The target is the ribosomal silencing factor RsfS from Tissierellia.

Target sequence: MANLQEQIQAITQACQDKKASDIDVLPVGKMTSLTEYFVLASGNSTAQVDAIADAVIEKMEDLGIEPSHRQGQREARWIVLDFGDVIVHIFHREERDYYGLERLWKKDREEDHEED

Starting minibinder sequence: SSKLKYMIIIFKLLVNYMVAQGIKDPKEIKKVIKALKKLLKKLEKEGKEEEVKIVKELIAKLENLMNQ

Co-folded model of the target and the binder:
Amino acid sequence: MANLQEQIQAITQACQDKKASDIDVLPVGKMTSLTEYFVLASGNSTAQVDAIADAVIEKMEDLGIEPSHRQGQREARWIVLDFGDVIVHIFHREERDYYGLERLWKKDREEDHEED
Amino acid sequence: SSKLKYMIIIFKLLVNYMVAQGIKDPKEIKKVIKALKKLLKKLEKEGKEEEVKIVKELIAKLENLMNQ
């Protein structure tokens, strides 16, 4: 059975294979009991978003893991795939902007205080 | 500061997921509200007004979810 690191690597590889942009792995297990990680990816079209989701599902199926929930796949603007320990969020680029992700990154660059 | 922005992104996604799933466990909702209130205090101290507004909206969404 694939461990969590292997699952995340399979997911990110599937996203890369479909040329997804803005791939991020976010640890969330300290904030909630619902899952351990979010993985984010973006596509430039509904067709690409759909292809990314299909690739992620296929790679995880190869590991013996099926999603317990799927949301938004029909419209392919924001698809959520819940694999238990990892929840994958695949956005059309315009929908990602709705959540303000680009604005937060731009503000960080303007402050130029990377102390971390 | 970049860690706080990262946390806001995570909470935006988490809260919207919880609302979309209709999470019914008040213990889980209260846990996330408590974490958001800690983030809110830090943002207020740093004068991050836009971020404060975002976090207040997330808290309000969870409070509404808990009252359904």

All structures and binding outcomes here are computer predictions, judged by a model's score for the interface rather than measured.

The starting binder served as the reference. The first design put tryptophan in place of its Tyr6, which lay against target Leu26 and Trp105, and aspartate in place of Ala20, which grazed target Gln71. Predicted binding was about unchanged. Trp6 also reached target Asp24 and Asp20 hydrogen-bonded to Gln71, but binder Ile9 lost contacts, perhaps offsetting these additions.

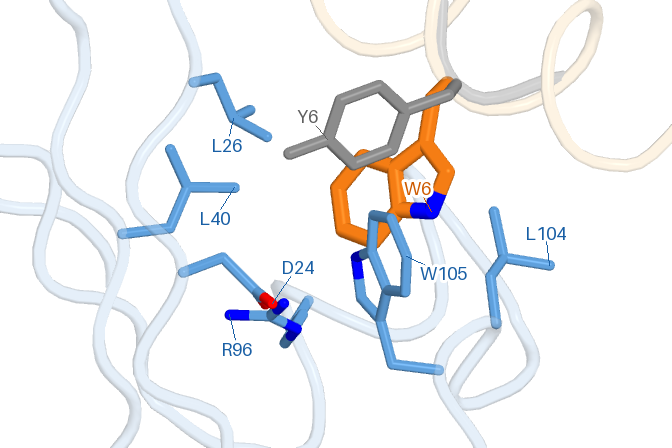
Tryptophan (orange) in place of Tyr6 (gray, overlaid from the old binder), with target residues including Asp24, Leu26 and Trp105 in blue. Dashes in these pictures mark polar contacts in a single prediction; the text goes by what most predictions agree on, which may be fewer bonds.

Glutamate then replaced Ser1, which brushed target Asp108, and leucine replaced Lys5, which lay along target Leu104, Lys107 and Asp108 and formed a salt bridge with Glu111. The score hardly moved. Glu1 made no lasting contact and Leu5 kept only Leu104, suggesting that the salt bridge contributed little.

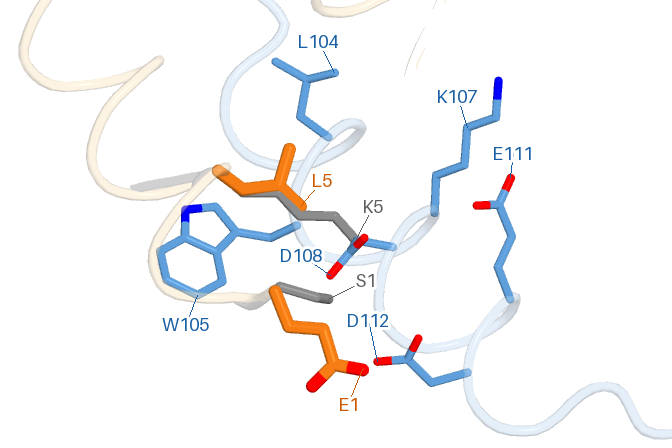
Glu1 and Leu5 with target Leu104, Lys107, Asp108 and Glu111.

Another design had tyrosine in place of Lys5, methionine in place of Lys12 and histidine in place of Glu28. Lys12 had hydrogen-bonded to the backbone of target Tyr99, and Glu28 to the target loop at Thr32 and Ser33. The design was level with the reference by the score. Tyr5 lay along the target's helix, Met12 met target Tyr99, Leu101 and Leu104, and His28 hydrogen-bonded to Ser33, so each found a plausible substitute interaction.

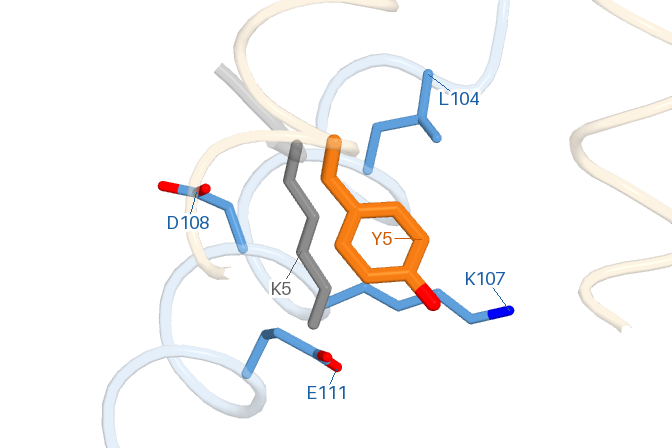
Tyrosine in place of Lys5, beside target Lys107, Asp108 and Glu111.

Asparagine in place of Ser2, at the fringe of target Asp108, came with aspartate in place of the salt-bridging Lys5. There was no predicted gain or loss. Asp5 had no stable partner, so even reversing this charge seemed tolerable.

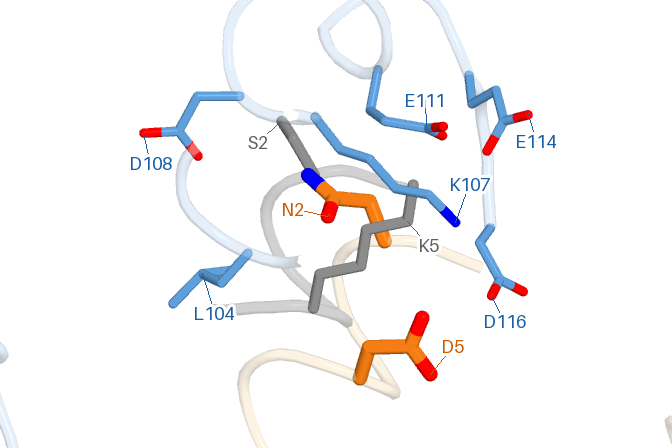
Asn2 and Asp5 near target Lys107, Asp108 and Glu111.

Next came arginine in place of Lys5, leucine in place of Tyr6 and threonine in place of Glu28, altering contacts with target Glu111, Trp105 and the Thr32 loop respectively. This design was predicted to bind far worse and could not be placed reliably on the target. Losing an aromatic ring and shortening a hydrogen-bonding side chain may both have mattered.

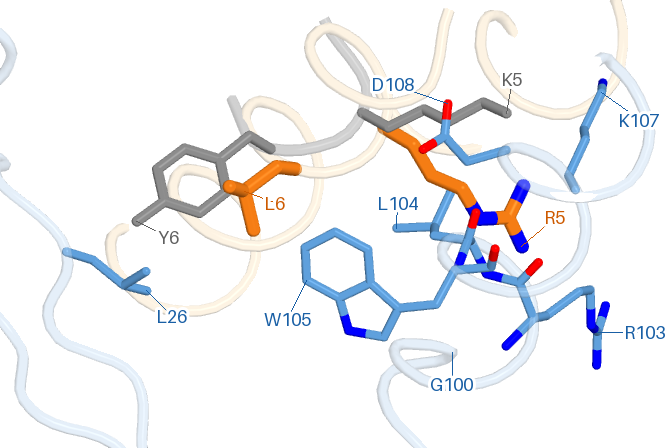
Arg5 and Leu6, overlaid on the reference pose, near target Leu26, Leu104 and Trp105.

Threonine replaced the peripheral Ser2, and valines replaced Ile9 and Leu14. Ile9 had nestled against target Leu101, Leu104 and Trp105, and Leu14 against target Thr32 and Phe38. The substitutions were predicted to weaken binding, and the binder's position became uncertain. Smaller side chains may have left these hydrophobic patches underfilled.

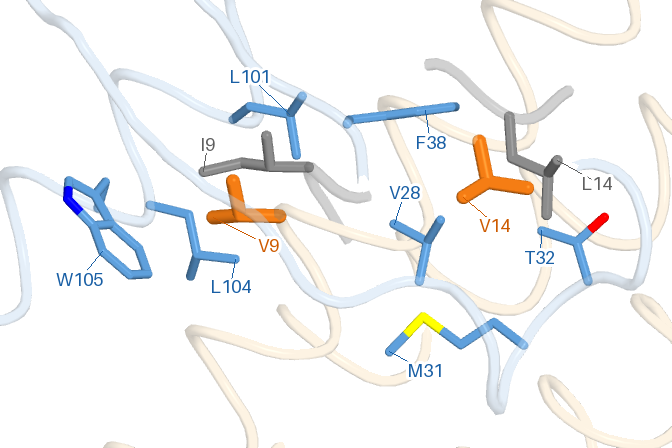
Val9 and Val14 with target Thr32, Phe38, Leu101, Leu104 and Trp105.

Arginine went in place of Gln21, which skimmed target His69 and Gln71, and asparagine in place of Ala35, which had no regular partner. The design was predicted to bind better and became the reference, carrying both substitutions forward. Arg21 rested on His69 and formed a salt bridge with target Asp82, while Asn35 hydrogen-bonded to the backbone of target Met31. Either new polar link could have helped, since neither was tested alone.

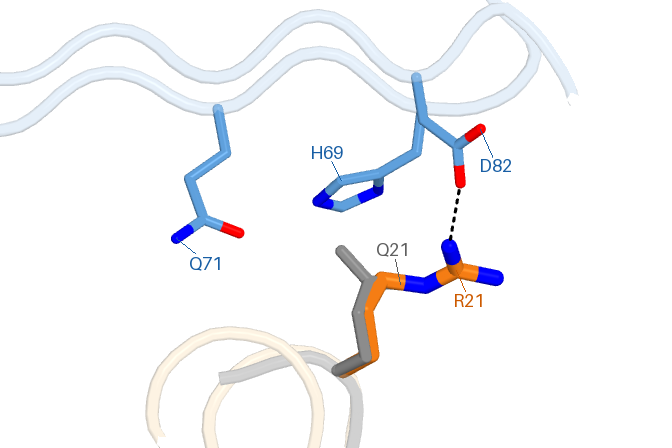
Arginine in place of Gln21, with target His69, Gln71 and Asp82.

Isoleucine then replaced Leu13, which sat on target Phe38, Leu40 and Phe91, and tyrosine replaced its neighbour Leu14. The result was inferior by the score. The binder docked differently, with Ile13 on target Leu26, Val28 and Met31, and Tyr14 on Leu104 and Trp105. The original site probably accommodated the branched isoleucine or bulky ring poorly.

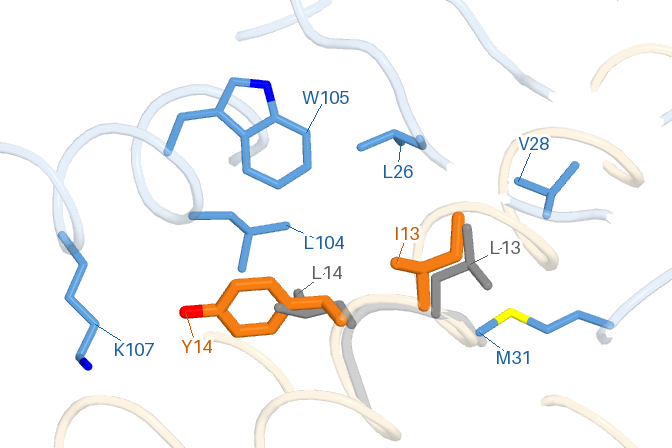
Ile13 and Tyr14, with the old binder overlaid, near target Leu26, Val28, Met31, Leu104 and Trp105.

One design combined valine in place of Ile23, glutamine in place of Lys31 and aspartate in place of Glu51. The old residues had touched target Leu34, Thr32 and, faintly, Leu104 and Lys107, respectively. The predicted loss was large. Gln31 added hydrogen bonds to target Ser33, but Val23 and Asp51 fell out of contact. Reduced cover of Leu34 may have contributed, though the contacts hardly explained so large a drop.

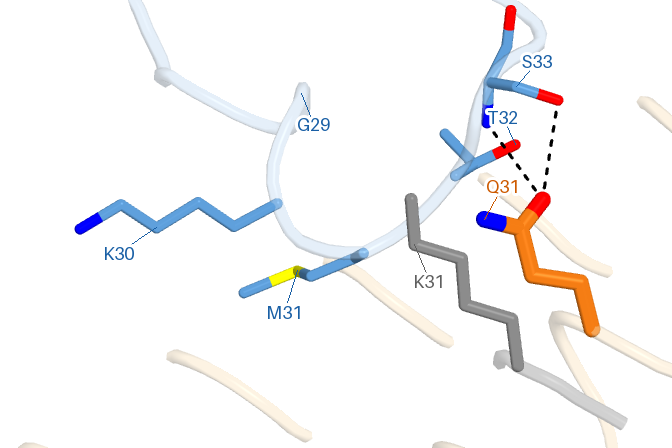
Glutamine in place of Lys31, beside target Thr32 and Ser33.

Serine replaced Glu28, which now hydrogen-bonded to the side chains of target Thr32 and Ser33, and arginine replaced Lys48, marginally near target Asp108 and Glu111. This was predicted to impair binding. Arg48 found no partner and Ser28 only grazed Ser33, presumably too short to hold the loop.

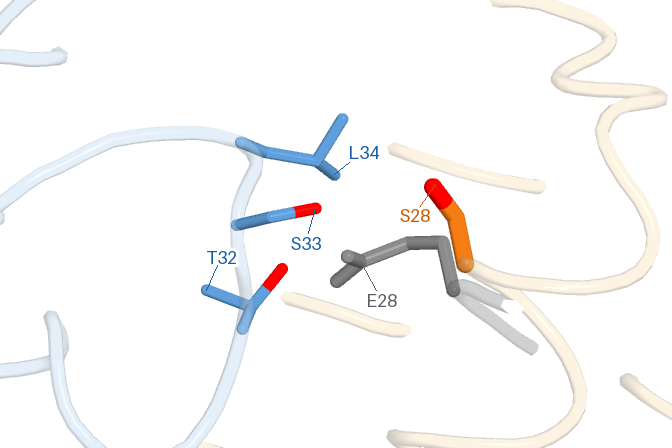
Serine in place of Glu28, near target Thr32, Ser33 and Leu34.

Methionine was also tried in place of Glu28, with isoleucine in place of Glu50, which lay outside the interface. The pair was predicted to bind worse. Met28 reached target Leu34 but made no hydrogen bonds, suggesting that length without a polar tip was insufficient.

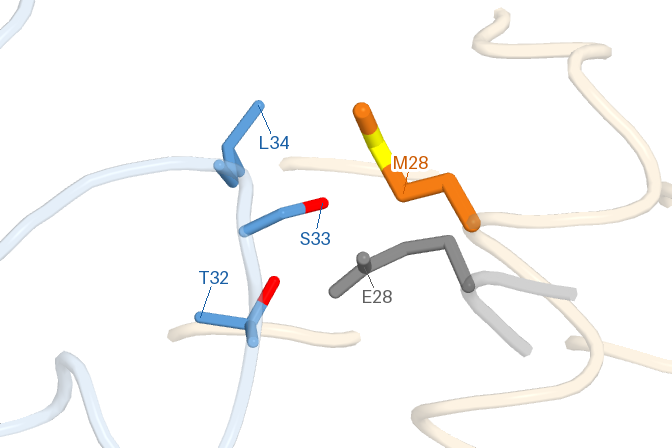
Methionine in place of Glu28, near target Thr32, Ser33 and Leu34.

Glutamate in place of Lys5, then touching target Leu104 and Asp108, was paired with methionine in place of Lys12, the partner of target Tyr99. The outcome was a predicted loss. Glu5 formed a salt bridge with target Lys107, while Met12 lost the backbone hydrogen bond and only brushed Tyr99. Methionine had been tolerated here before, so the cause remained unclear.

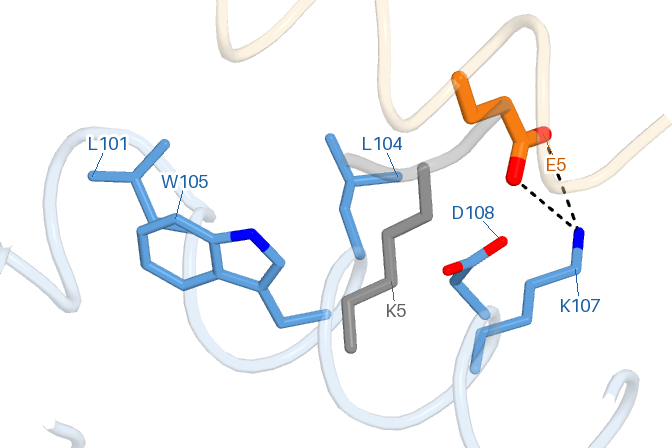
Glutamate in place of Lys5, with target Leu104, Lys107 and Asp108.

Histidine replaced Tyr17, which covered target Val80 and Ile87 and hydrogen-bonded to Asp82, and glutamine replaced the loop-binding Glu28. The design was inferior by the score. His17 kept the Asp82 bond but lost Val80, and Gln28, though polar, made no hydrogen bonds to the loop. Either loss could have been responsible.

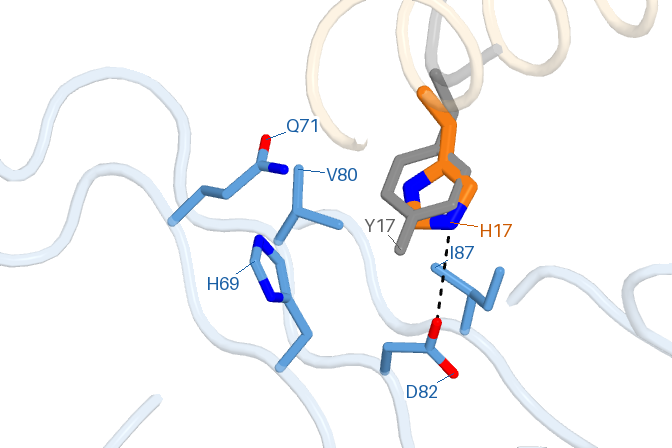
Histidine in place of Tyr17, with target Val80, Asp82 and Ile87.

Arginine went in place of Ile10, set among target Leu26, Val28, Met31 and Phe38, and tryptophan in place of Met18, which leaned on target Leu34. Predicted binding was much weaker, with no dependable docking arrangement. Burying a charge among nonpolar residues was a likely cost, although the large tryptophan might also have interfered.

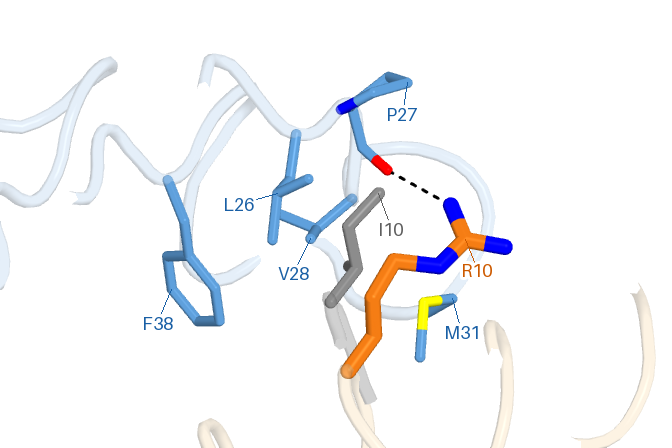
Arginine in place of Ile10, among target Leu26, Val28, Met31 and Phe38.

Leucine replaced Ile9, proline replaced Leu13 and asparagine replaced Lys31, whose partners had been target Leu101, the Phe38 patch and Thr32 respectively. The design was far inferior by the score, and its placement was unresolved. Proline was the natural suspect, since it lacks the backbone NH needed in the middle of a helix.

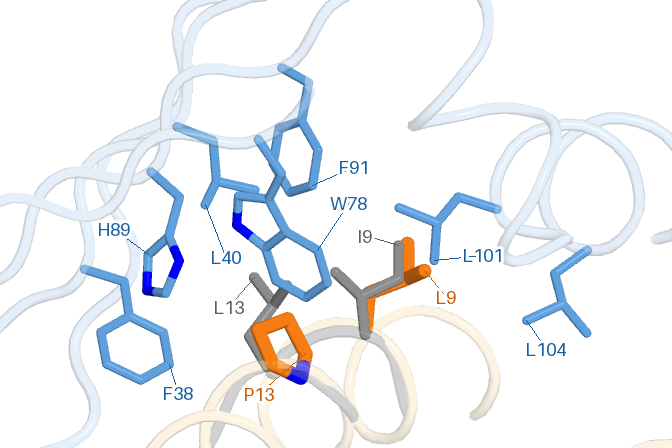
Leu9 and Pro13, overlaid on the reference pose, near target Phe38, Leu40, Phe91 and Leu101.

Glutamate in place of Lys5 returned, with histidine in place of Lys31 and methionine in place of Lys48. These lysines had bordered target Asp108, Thr32 and Glu111 respectively. Predicted binding stayed about the same. His31 preserved the Thr32 contact, while Glu5 and Met48 contributed little, consistent with permissive positions at the rim.

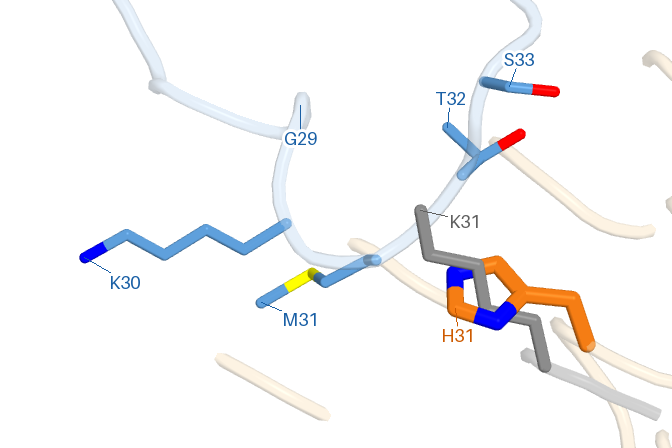
Histidine in place of Lys31, beside target Met31, Thr32 and Ser33.

Alanine replaced Asn16, which touched target Trp78, arginine replaced Ala20, at the edge of target Gln71, and lysine replaced Glu57, away from the target. The design was predicted to bind far better and became the reference with all three substitutions. Arg20 lay across Gln71 and Trp78 and hydrogen-bonded to the Trp78 backbone, Ala16 fitted against Trp78 and target Tyr99, and Lys57 remained out of contact. Binder Tyr17 traded its Asp82 hydrogen bond for contact with target Leu34 and His89. The small alanine may have allowed a closer approach while arginine extended the interface, but their effects were not separated.

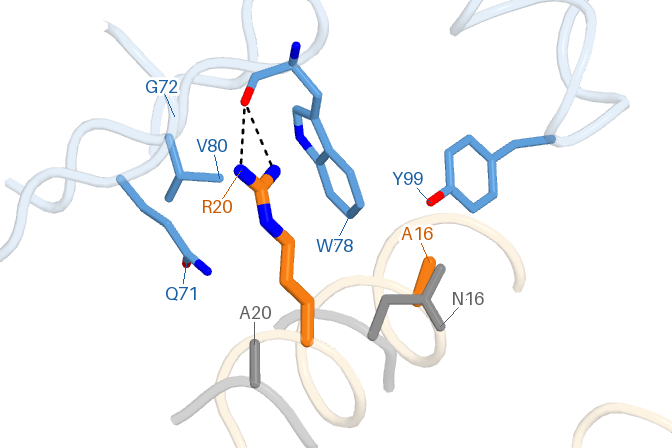
Ala16 and Arg20 with target Gln71, Trp78 and Tyr99.

Methionine was again put in place of Lys12, now hydrogen-bonded to the backbone of target Tyr99 and Gly100, with arginine in place of the noncontacting Lys61. Predicted binding was essentially unchanged, and the reference stood. Met12 settled against target Tyr99 and Leu104, apparently exchanging polar contacts for comparable hydrophobic ones.

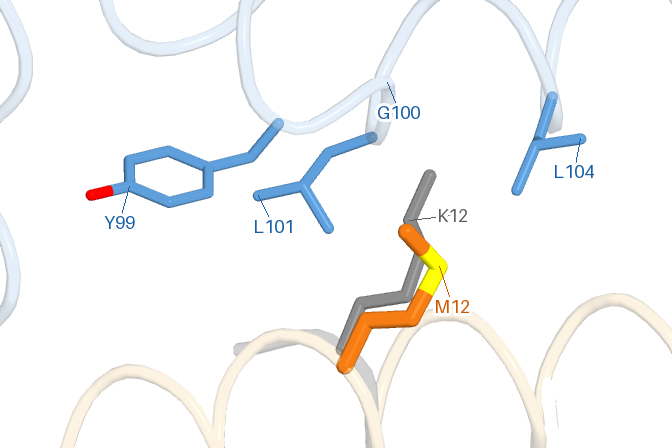
Methionine in place of Lys12, with target Tyr99, Gly100 and Leu104.

The best design overall carried Ala16, Arg20, Arg21, Asn35 and Lys57. It was predicted to bind far better than the starting binder, with a confidently modelled interface.

Final sequence: SSKLKYMIIIFKLLVAYMVRRGIKDPKEIKKVIKNLKKLLKKLEKEGKEEEVKIVKKLIAKLENLMNQ

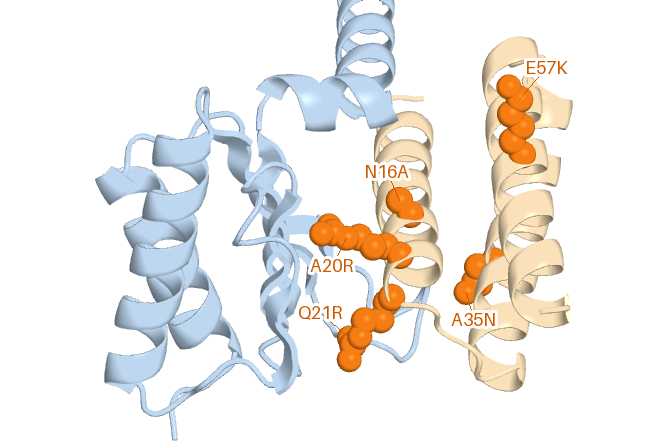
The final complex, with the target pale blue, the binder pale orange and the substituted side chains as orange spheres.

The predictions favor an intact first helix presenting Ile9, Ile10, Leu13 and Leu14 to the target's hydrophobic surface, from Leu26 and Phe38 across to Trp105. They also favor keeping binder Tyr17 over target Val80 and Ile87, and Met18 and Ile23 on target Leu34. Around this core, the preferred combination is a small residue at binder position 16, arginines at 20 and 21 reaching target Trp78 and Asp82, and Asn35 bonding to the backbone of target Met31. Position 28 appears to need a side chain that hydrogen-bonds to the target's Thr32–Ser33 loop, as glutamate and histidine did. Binder position 5 is comparatively permissive, and position 12 usually accepted methionine. Judging from substitutions made in combination, the things to avoid are shrinking or reshaping the core side chains, putting charge or proline among them, and giving up the hydrogen bonds at position 28.